The target is the IS200/IS605 family transposase from Weissella cibaria.

Target sequence: MVWVTKYRKPVFTTPKLVQDMKDAINCLADNHDVEIQSMKVMPDHVHLLVSFKPKLAPADVVKILKGSSARLWFTAHPETKRKLWGGHLWSPSYYIGMLG

Starting minibinder sequence: MSEEELFKEALKEMMKEAEKGYEEAKKKLEEKGEDIDSEEGMKELREKIRKRIKKLLKNIKELKEVIEKFMKEKEGRYLFHFIHVSLSH

Predicted starting complex, target first:
């Protein structure tokens, strides 16, 4: 058995759960001057195409969106914590890259 | 089609290409027994997405022009980013 597991239990498994995560992220983006240009919520990950002013550091945008969305999510869906190691919604890793 | 509609379509095409890049990176990592969340996984994700977006913008001159126009209209105030986050293991 490999010491590092490669399995993620899906959390966003129904249209309602997908929409609830979309609503949380849209709300956070609106409150922080981040425009969501496109969003895909998959059962075990999220992809965003966003735009924001150059004064915002990209890492800070990601911290806000990940941290606050996890808090909002667990407030609304506390039962999903048992699906996730350590009670954290998001993996520590992420990718953010400028597209143009 | 209006320029705003063209801009919206360009963003949709960019997301489609980014998702294709993600799937390509995921396949390559599965062949190696690596996870998308690893350092190698994030590197592969970056490479596949950037390559596909660059090709899209080079092959469709109109999309590049629309994006550049909207960036000028926002006075260079907005930067576009693709973000990937995964659920905890």
């Amino acid at each position: 058995m490999v010491w590092v597991t490669k399995y993620r239990k899906p959390v966003f498994t129904t249209p309602k759960l997908v929409q609830d995560m979309k609503d949380a992220i849209n709300c956070l983006a609106d409150n922080h001057d981040v425009e969501i240009q496109s969003m895909k919520v998959m059962p075990d990950h999220v992809h965003l195409l966003v735009s924001f002013k150059p004064k915002l550091a990209p890492a800070d945008v990601v911290k806000i969106l990940k941290g606050s969305s996890a808090r909002l999510w667990f407030t609304a869906h506390p039962e999903t914590k048992r699906k996730l190691w350590g009670g954290h919604l998001w993996s520590p890793s992420y990718y953010i890259g400028m597209l143009g | 089609m209006s320029e705003e509609e063209l801009f919206k379509e360009a963003l949709k095409e960019m997301m489609k290409e980014a998702e294709k890049g993600y799937e390509e990176a995921k396949k390559k990592l599965e062949e190696k027994g690596e996870d998308i969340d690893s350092e190698e996984g994030m590197k592969e994700l970056r490479e596949k997405i950037r390559k596909r977006i660059k090709k899209l913008l080079k092959n469709i001159k109109e999309l590049k022009e629309v994006i550049e126009k909207f960036m000028k209209e926002k006075e260079g105030r907005y930067l576009f980013h693709f973000i990937h986050v995964s659920l905890s293991h």

All structures and outcomes here are computational predictions of the binding interface, not measurements.

Problem. What would you expect from a binder with leucine in place of Phe80?

Solution. Expect much weaker binding. In the starting design, Phe80 sits on the binder's strand, resting against target Gln37 and Ser51 while its backbone hydrogen-bonds to target Leu99. The variant cannot be placed reliably on the target. Leucine is hydrophobic but smaller, so this sequence may depend on the ring's broader surface. The starting design remains the running best.

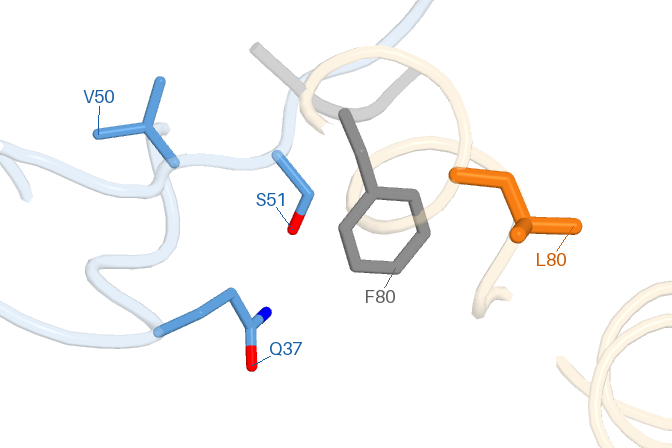
Leucine (orange) in place of Phe80 (gray), overlaid on the earlier pose, with target Gln37, Val50 and Ser51 in blue. Each close-up shows one of several predicted models, with close polar atoms joined by dashes; a bond that most other predictions lack is treated as absent in the text.

Problem. By your best estimate, does glycine in place of Leu87 strengthen, weaken or preserve binding?

Solution. It weakens binding, by this estimate. Leu87, in the binder's tail, nestles among target Pro10, Val11, Phe12, Asp44, Leu89 and Trp90. Glycine keeps the backbone hydrogen bond to target Asp44 but loses that packing, and binder His89 lets go of target Arg8. This mostly hydrophobic pocket probably needs a side chain to fill it, and the mutation is dropped.

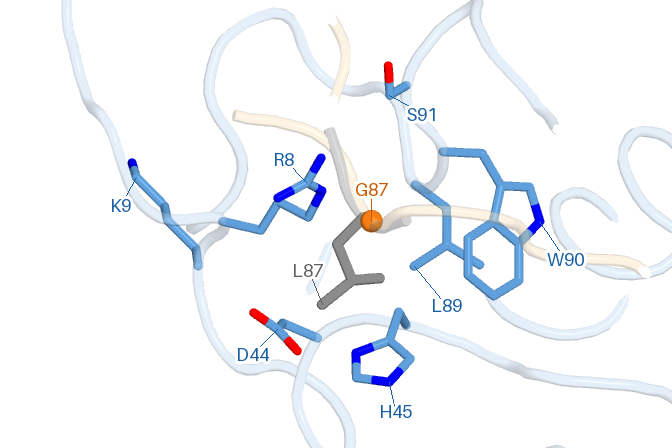
Glycine in place of Leu87, near target Asp44, Leu89 and Trp90.

Problem. With aspartate in place of Tyr78, is binding tightened or loosened?

Solution. Loosened, according to the prediction. Tyr78, just before the binder's strand, lies against target Ser51, Phe52 and Lys53. With aspartate, no dependable binding arrangement emerges. A short, charged side chain may cover this surface poorly, and nearby target Glu35 could repel it. The running best is unchanged.

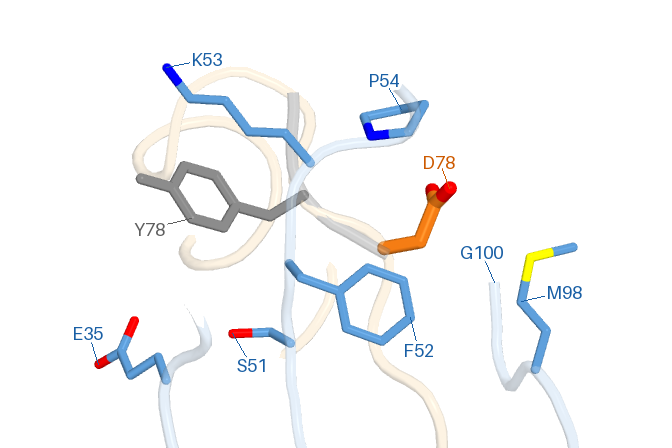
Aspartate in place of Tyr78, near target Glu35, Ser51, Phe52 and Lys53.

Problem. Does binding go down with lysine in place of Gly33?

Solution. Yes, predicted binding falls sharply. Gly33 lies in a binder loop and has no lasting contact with the target, so contacts do not explain why the variant's placement becomes uncertain. Glycine can adopt backbone angles that strain other residues, which this loop may require. Gly33 stays.

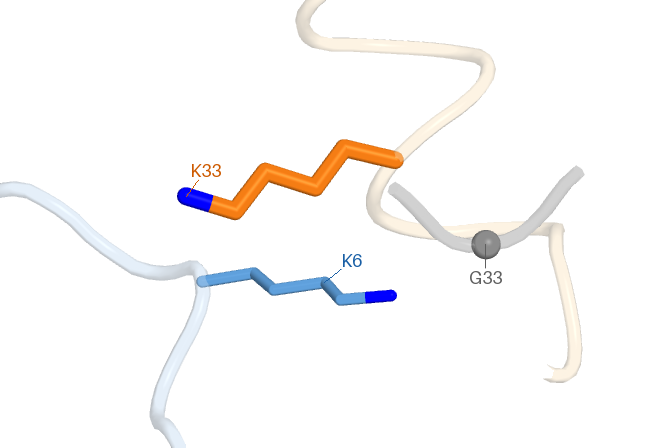
Lysine in place of Gly33, overlaid on the earlier pose near target Lys6.

Problem. What would you expect from valine in place of Met15, glutamine in place of Glu19, arginine in place of Phe80 and asparagine in place of His81?

Solution. Expect far weaker binding. On the binder's first helix, Met15 touches target Ser38, Lys40, His47 and Leu49, and Glu19 hydrogen-bonds to target His47. On its strand, Phe80 meets target Gln37 and Ser51, while His81 fits among target Phe52, Pro58, Ile96, Gly97 and Met98. The variant has no trustworthy fit. Trading both rings for polar chains may cost packing, but no mutation can be singled out, and none is kept.

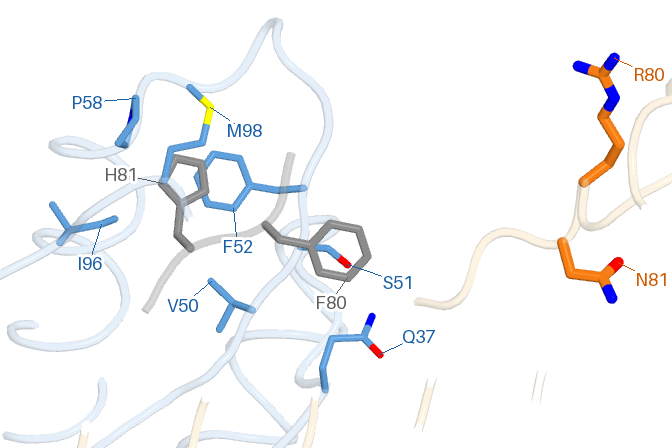
Asparagine in place of His81 and arginine in place of Phe80, overlaid on the earlier pose near target Gln37, Phe52 and Ile96.

Problem. Would you estimate that arginine in place of Met15 strengthens, weakens or preserves binding?

Solution. It weakens binding greatly, by this estimate. Methionine reaches from the first helix onto the target's sheet around His47 and Leu49, whereas the arginine variant finds no convincing position. A partly buried positive charge close to target Lys40 is a plausible cause. Met15 stays.

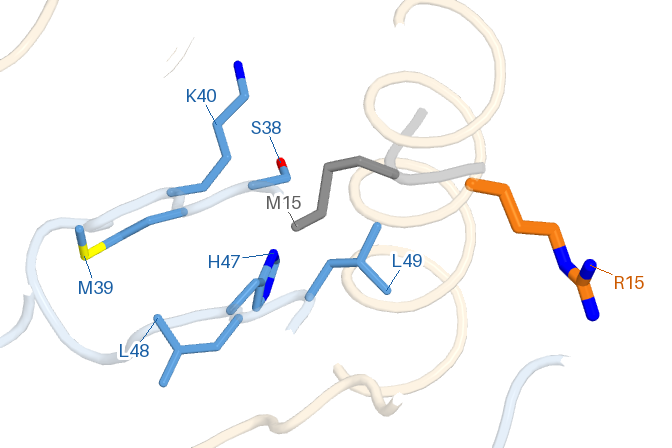
Arginine in place of Met15, near target Ser38, Lys40, His47 and Leu49.

Problem. With glutamate in place of Asp35, phenylalanine in place of Tyr78, alanine in place of Leu87 and glutamine in place of Ser88, is binding tightened or loosened?

Solution. Greatly loosened, as modelled. All lie in binder loops. Asp35 forms a salt bridge with target Arg8, Tyr78 covers target Ser51 through Lys53, Leu87 fills the pocket by target Trp90, and Ser88 pairs its backbone with target Leu89. The new contacts are too uncertain to read. Alanine may underfill the pocket, though its effect is not isolated. The variant is discarded.

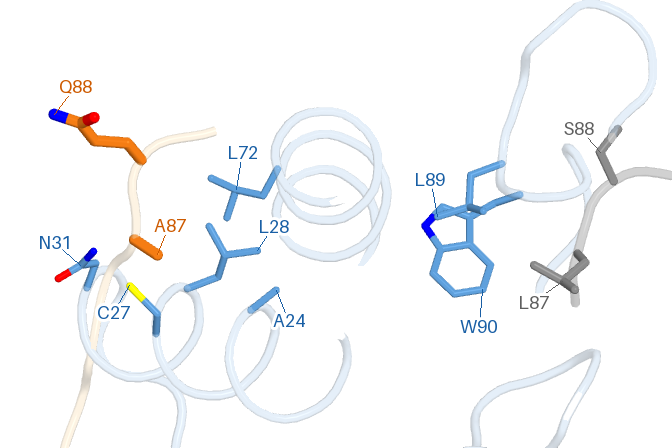
Alanine in place of Leu87 and glutamine in place of Ser88, overlaid on the earlier pose, with target Leu28, Leu72, Leu89 and Trp90.

Problem. With proline in place of Leu87, does binding go down?

Solution. No, predicted binding goes up instead. Proline keeps contact with target Val11, Phe12, Asp44 and Trp90, although it has no amide hydrogen and loses the backbone bond to Asp44. Neighbouring binder Ser86 now leans on target His45 instead of Arg8. The ring may stiffen the tail in a suitable shape while filling enough of the pocket. This variant becomes the running best.

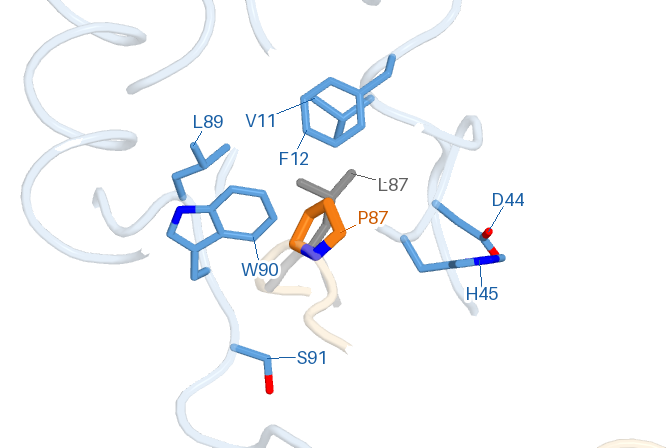
Proline in place of Leu87, near target Val11, Phe12, Asp44 and Trp90.

Problem. What would you expect from tyrosine in place of His89?

Solution. Expect much weaker binding. In the running best, the binder's last residue only grazes the target. Tyrosine settles against target Lys6, Tyr7 and Arg8 and makes a backbone hydrogen bond to target Trp85. However, binder Asp35 loses its salt bridge to target Arg8, and binder Leu11 and Met42 part from target Leu49 and Tyr95, respectively. These losses may outweigh the local gain. His89 stays.

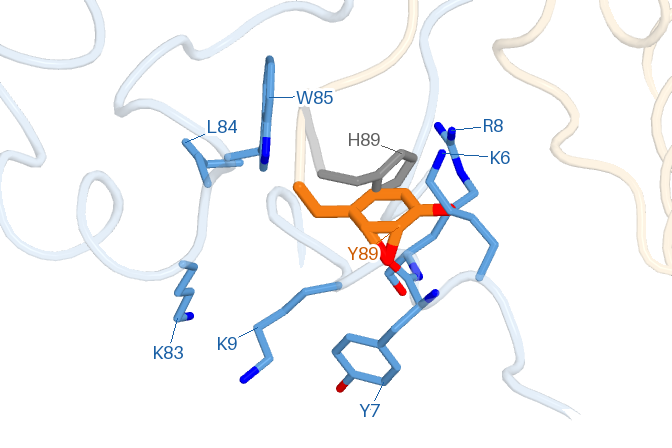
Tyrosine in place of His89, near target Lys6, Tyr7, Arg8 and Trp85.

Problem. Take serine in place of Leu11, lysine in place of Met15, leucine in place of Lys74 and tyrosine in place of Phe82. Is binding strengthened, weakened or preserved?

Solution. Greatly weakened, by the computed estimate. Binder Leu11 and Met15 both cover target Leu49, binder Lys74 forms a salt bridge with target Glu35, and binder Phe82 lies among target His47, Tyr95 and Leu99. The variant yields no reliable complex. Making hydrophobic contacts more polar and removing a charge pair could each contribute. The running best stands.

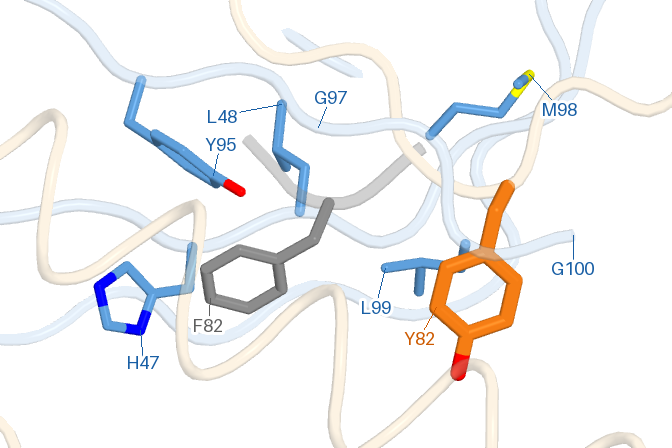
Tyrosine in place of Phe82, overlaid on the earlier pose near target His47, Tyr95 and Leu99.

Problem. With isoleucine in place of Leu45, phenylalanine in place of Leu79, leucine in place of His81 and lysine in place of Ser88, is binding tightened or loosened?

Solution. Greatly loosened, in the prediction. Binder Ile45 still touches target Tyr95, but the strand slips. Binder Phe79 pairs with target Val50 instead of Phe52, and binder Leu81 with target Leu48 instead of Val50. Binder position 88 loses its backbone bond to target Leu89, and Asp35 its salt bridge to target Arg8. The mutations together seem to favor a poorer strand alignment, and none is kept.

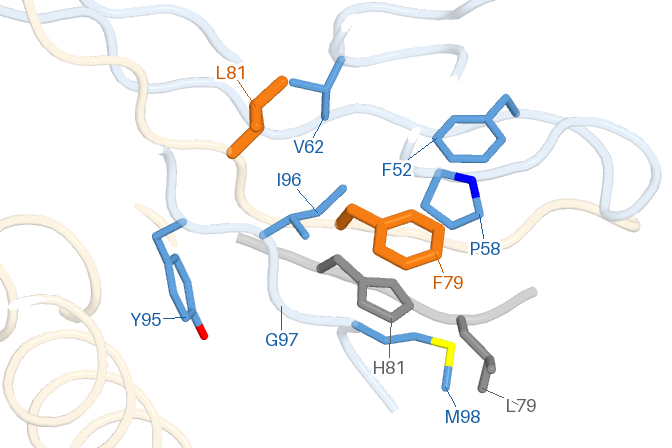
Leucine in place of His81 and phenylalanine in place of Leu79, with the old binder overlaid on the new pose near target Phe52, Pro58, Val62 and Ile96.

Problem. Does binding go down with leucine in place of Arg46, phenylalanine in place of Leu79, proline in place of Val85 and glycine in place of Pro87?

Solution. Yes, predicted binding drops steeply. Binder Arg46 ordinarily touches target Tyr95, and binder Leu79 meets target Pro54 and Met98, but this variant cannot be positioned with confidence. Proline may disrupt the backbone pairing of binder Val85 with target Val46, while glycine would vacate the pocket by target Phe12. The effects cannot be separated, and the running best stands.

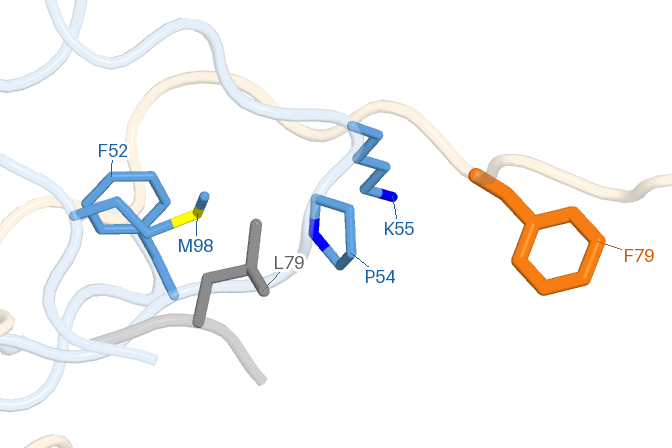
Phenylalanine in place of Leu79, overlaid on the earlier pose near target Phe52, Pro54 and Met98.

Problem. What would you expect from glutamine in place of Ile53, tyrosine in place of Ile83, glycine in place of Val85 and valine in place of Ser86?

Solution. Expect far weaker binding. Binder Ile83 points among target Leu48, Val50, Val62 and Ile96, and binder Val85 toward target Lys66 and Trp90. Binder Ile53 and Ser86 touch target Leu99 and His45, respectively. How the variant would sit is unresolved. Tyrosine could crowd its hydrophobic site and glycine could loosen the strand, though neither is tested alone. All are dropped.

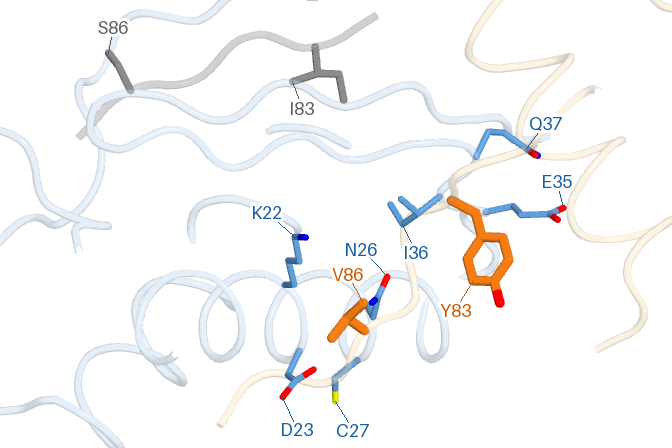
Tyrosine in place of Ile83 and valine in place of Ser86, overlaid on the earlier pose, with target Asn26, Glu35, Ile36 and Gln37.

Problem. By your estimate, does lysine in place of Met42 strengthen, weaken or preserve binding?

Solution. It weakens predicted binding severely. Met42, on the binder's second helix, rests against target Tyr94 and Tyr95, and with lysine no clear docking position emerges. The side chains are similar in length, which suggests that this aromatic patch prefers an uncharged partner. Met42 stays.

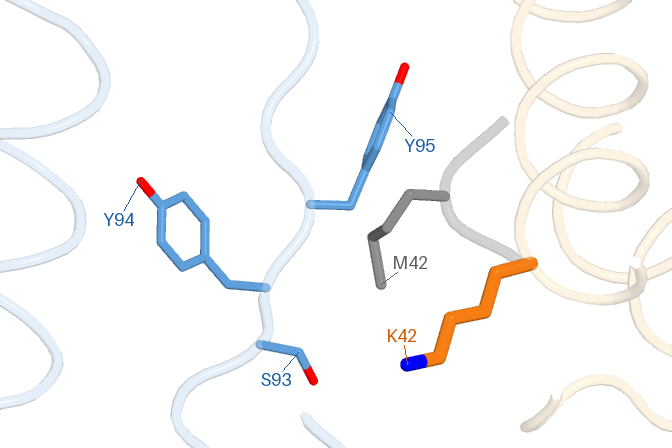
Lysine in place of Met42, overlaid on the earlier pose near target Ser93, Tyr94 and Tyr95.

Problem. With methionine in place of Phe7, methionine in place of Leu57, asparagine in place of Glu75 and tyrosine in place of Phe80, is binding tightened or loosened?

Solution. Much loosened, as computed. Binder Phe7 makes no steady contact, while Leu57 and Glu75 merely brush target Leu99 and Lys53, respectively. Only Phe80 is firmly engaged. The variant's placement is doubtful, so contacts cannot tell a misfitting hydroxyl at position 80 from a disturbance of the binder's fold. The running best is unchanged.

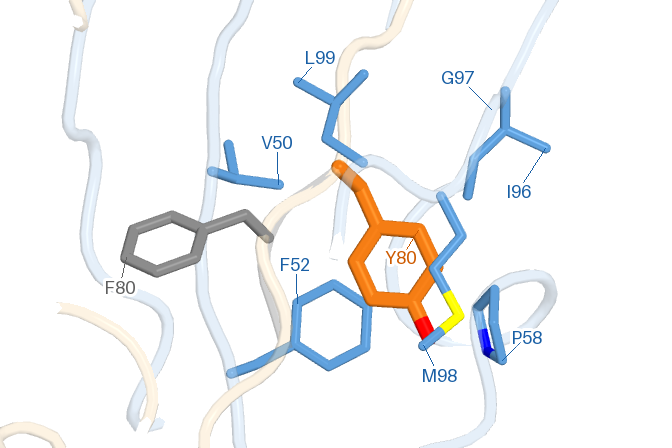
Tyrosine in place of Phe80, with target Val50, Phe52, Ile96 and Leu99.

Problem. Now that the binder carries Pro87, does binding go down with leucine in place of Phe80?

Solution. No, predicted binding goes up. Leucine gives up target Ser51 but keeps the contact with target Gln37 and the backbone bond to target Leu99. Binder Phe7, Met15 and Phe82 gain contacts with target Gln37, Leu48 and Leu49, respectively, while binder Leu11 loses target Leu49 and binder His81 loses target Pro58.

The same mutation fares very poorly in the starting design, which differs only at position 87. Perhaps proline steadies the strand enough for the interface to repack around a smaller side chain. Leu80 joins Pro87 in the running best.

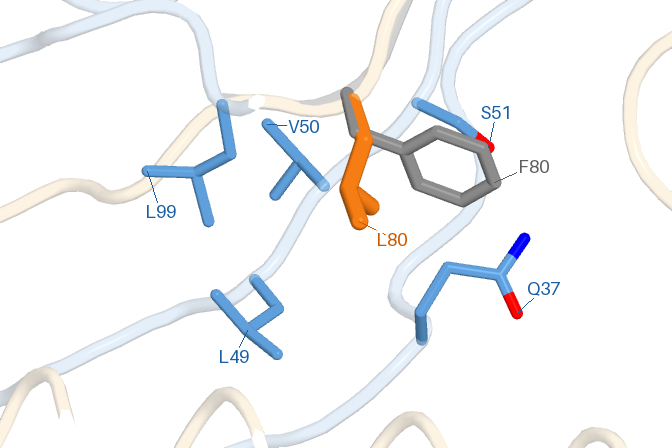
Leucine in place of Phe80, near target Gln37, Leu49, Ser51 and Leu99.

Problem. What would you expect from threonine in place of Lys8, glutamine in place of Leu11, leucine in place of Met15 and tryptophan in place of Ile83?

Solution. Expect much weaker binding. Binder Lys8 has no steady target partner, but Leu11 and Met15 lie on the target's sheet, and Ile83 fits against target Leu48, Val50 and Ile96. No credible complex is obtained. Tryptophan may be too bulky here, as suspected for tyrosine, although the helix mutations could also be responsible. None is kept.

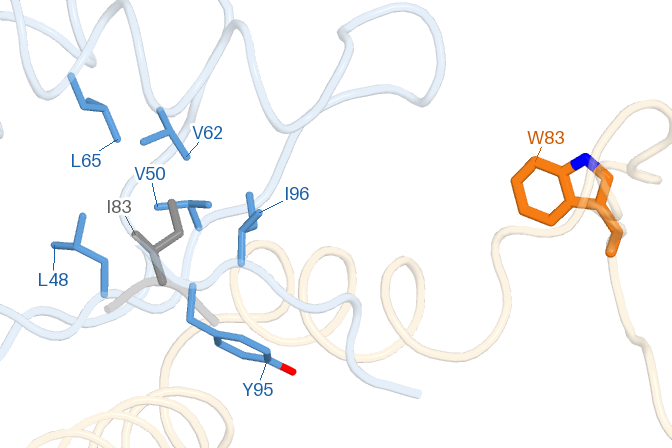
Tryptophan in place of Ile83, overlaid on the earlier pose near target Leu48, Val50, Val62 and Ile96.

Problem. Take tyrosine in place of Phe7, phenylalanine in place of Leu57, glutamine in place of Tyr78 and tyrosine in place of His81. Is binding strengthened, weakened or preserved?

Solution. Strengthened, by the computed estimate. Binder Tyr7 hydrogen-bonds to target Gln37, which phenylalanine only leans on, and binder Phe57 turns a glancing touch of target Gly100 into steady packing. Binder Gln78 keeps tyrosine's contacts and adds hydrogen bonds to target Glu35, Ser51 and the Phe52 backbone. Unlike aspartate, it is neutral and can donate hydrogen bonds. Binder Tyr81 keeps histidine's contacts and also reaches target Pro58. Any of these could contribute, and all are carried forward.

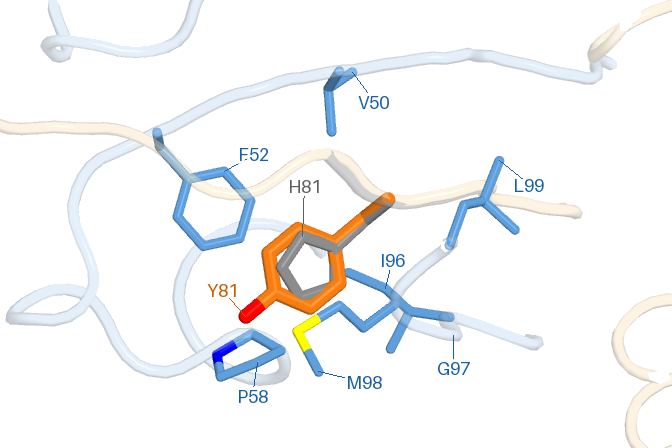
Tyrosine in place of His81, near target Phe52, Pro58, Ile96 and Met98.

This last variant is the overall best, carrying Tyr7, Phe57, Gln78, Leu80, Tyr81 and Pro87. Its interface is confidently modelled, and its predicted binding is far better than the starting design's.

Final sequence: MSEEELYKEALKEMMKEAEKGYEEAKKKLEEKGEDIDSEEGMKELREKIRKRIKKLFKNIKELKEVIEKFMKEKEGRQLLYFIHVSPSH

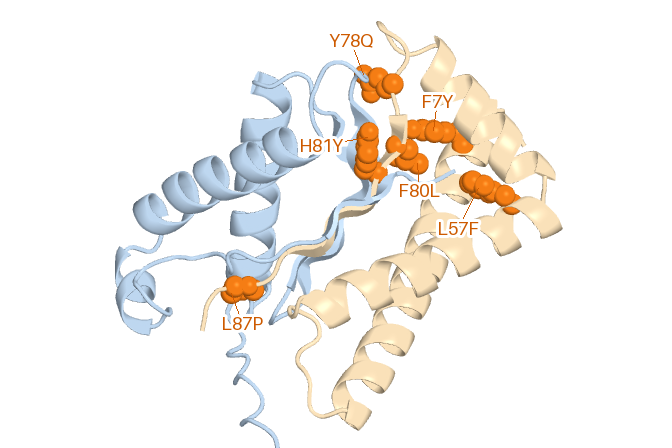
The final complex, with the target pale blue, the binder pale orange and side chains that differ from the start as orange spheres.

The predictions favor a binder whose strand, residues 79 to 85, pairs with target Val46 through Phe52 on one side and Tyr95 through Leu99 on the other. Its side chains suit a largely hydrophobic surface: leucine at 79, rings at 81 and 82, and compact branched residues at 83 and 85. Proline at 87 suits the pocket by target Phe12 and Trp90, and leucine at 80 is favored only alongside it.

Around the strand, the favored design keeps methionines at 15 and 42, glycine at 33, aspartates at 35 and 37 facing target Arg8, and lysine at 74 facing target Glu35, with neutral hydrogen-bonding side chains at 7 and 78. The predictions argue against positive charge at 15 or 42, lysine at 33, aspartate at 78, glycine at 87 and tyrosine at 89. Combined mutations suggest, less firmly, avoiding large aromatics at 83, proline or glycine at 85, and changes that shift the strand's alignment.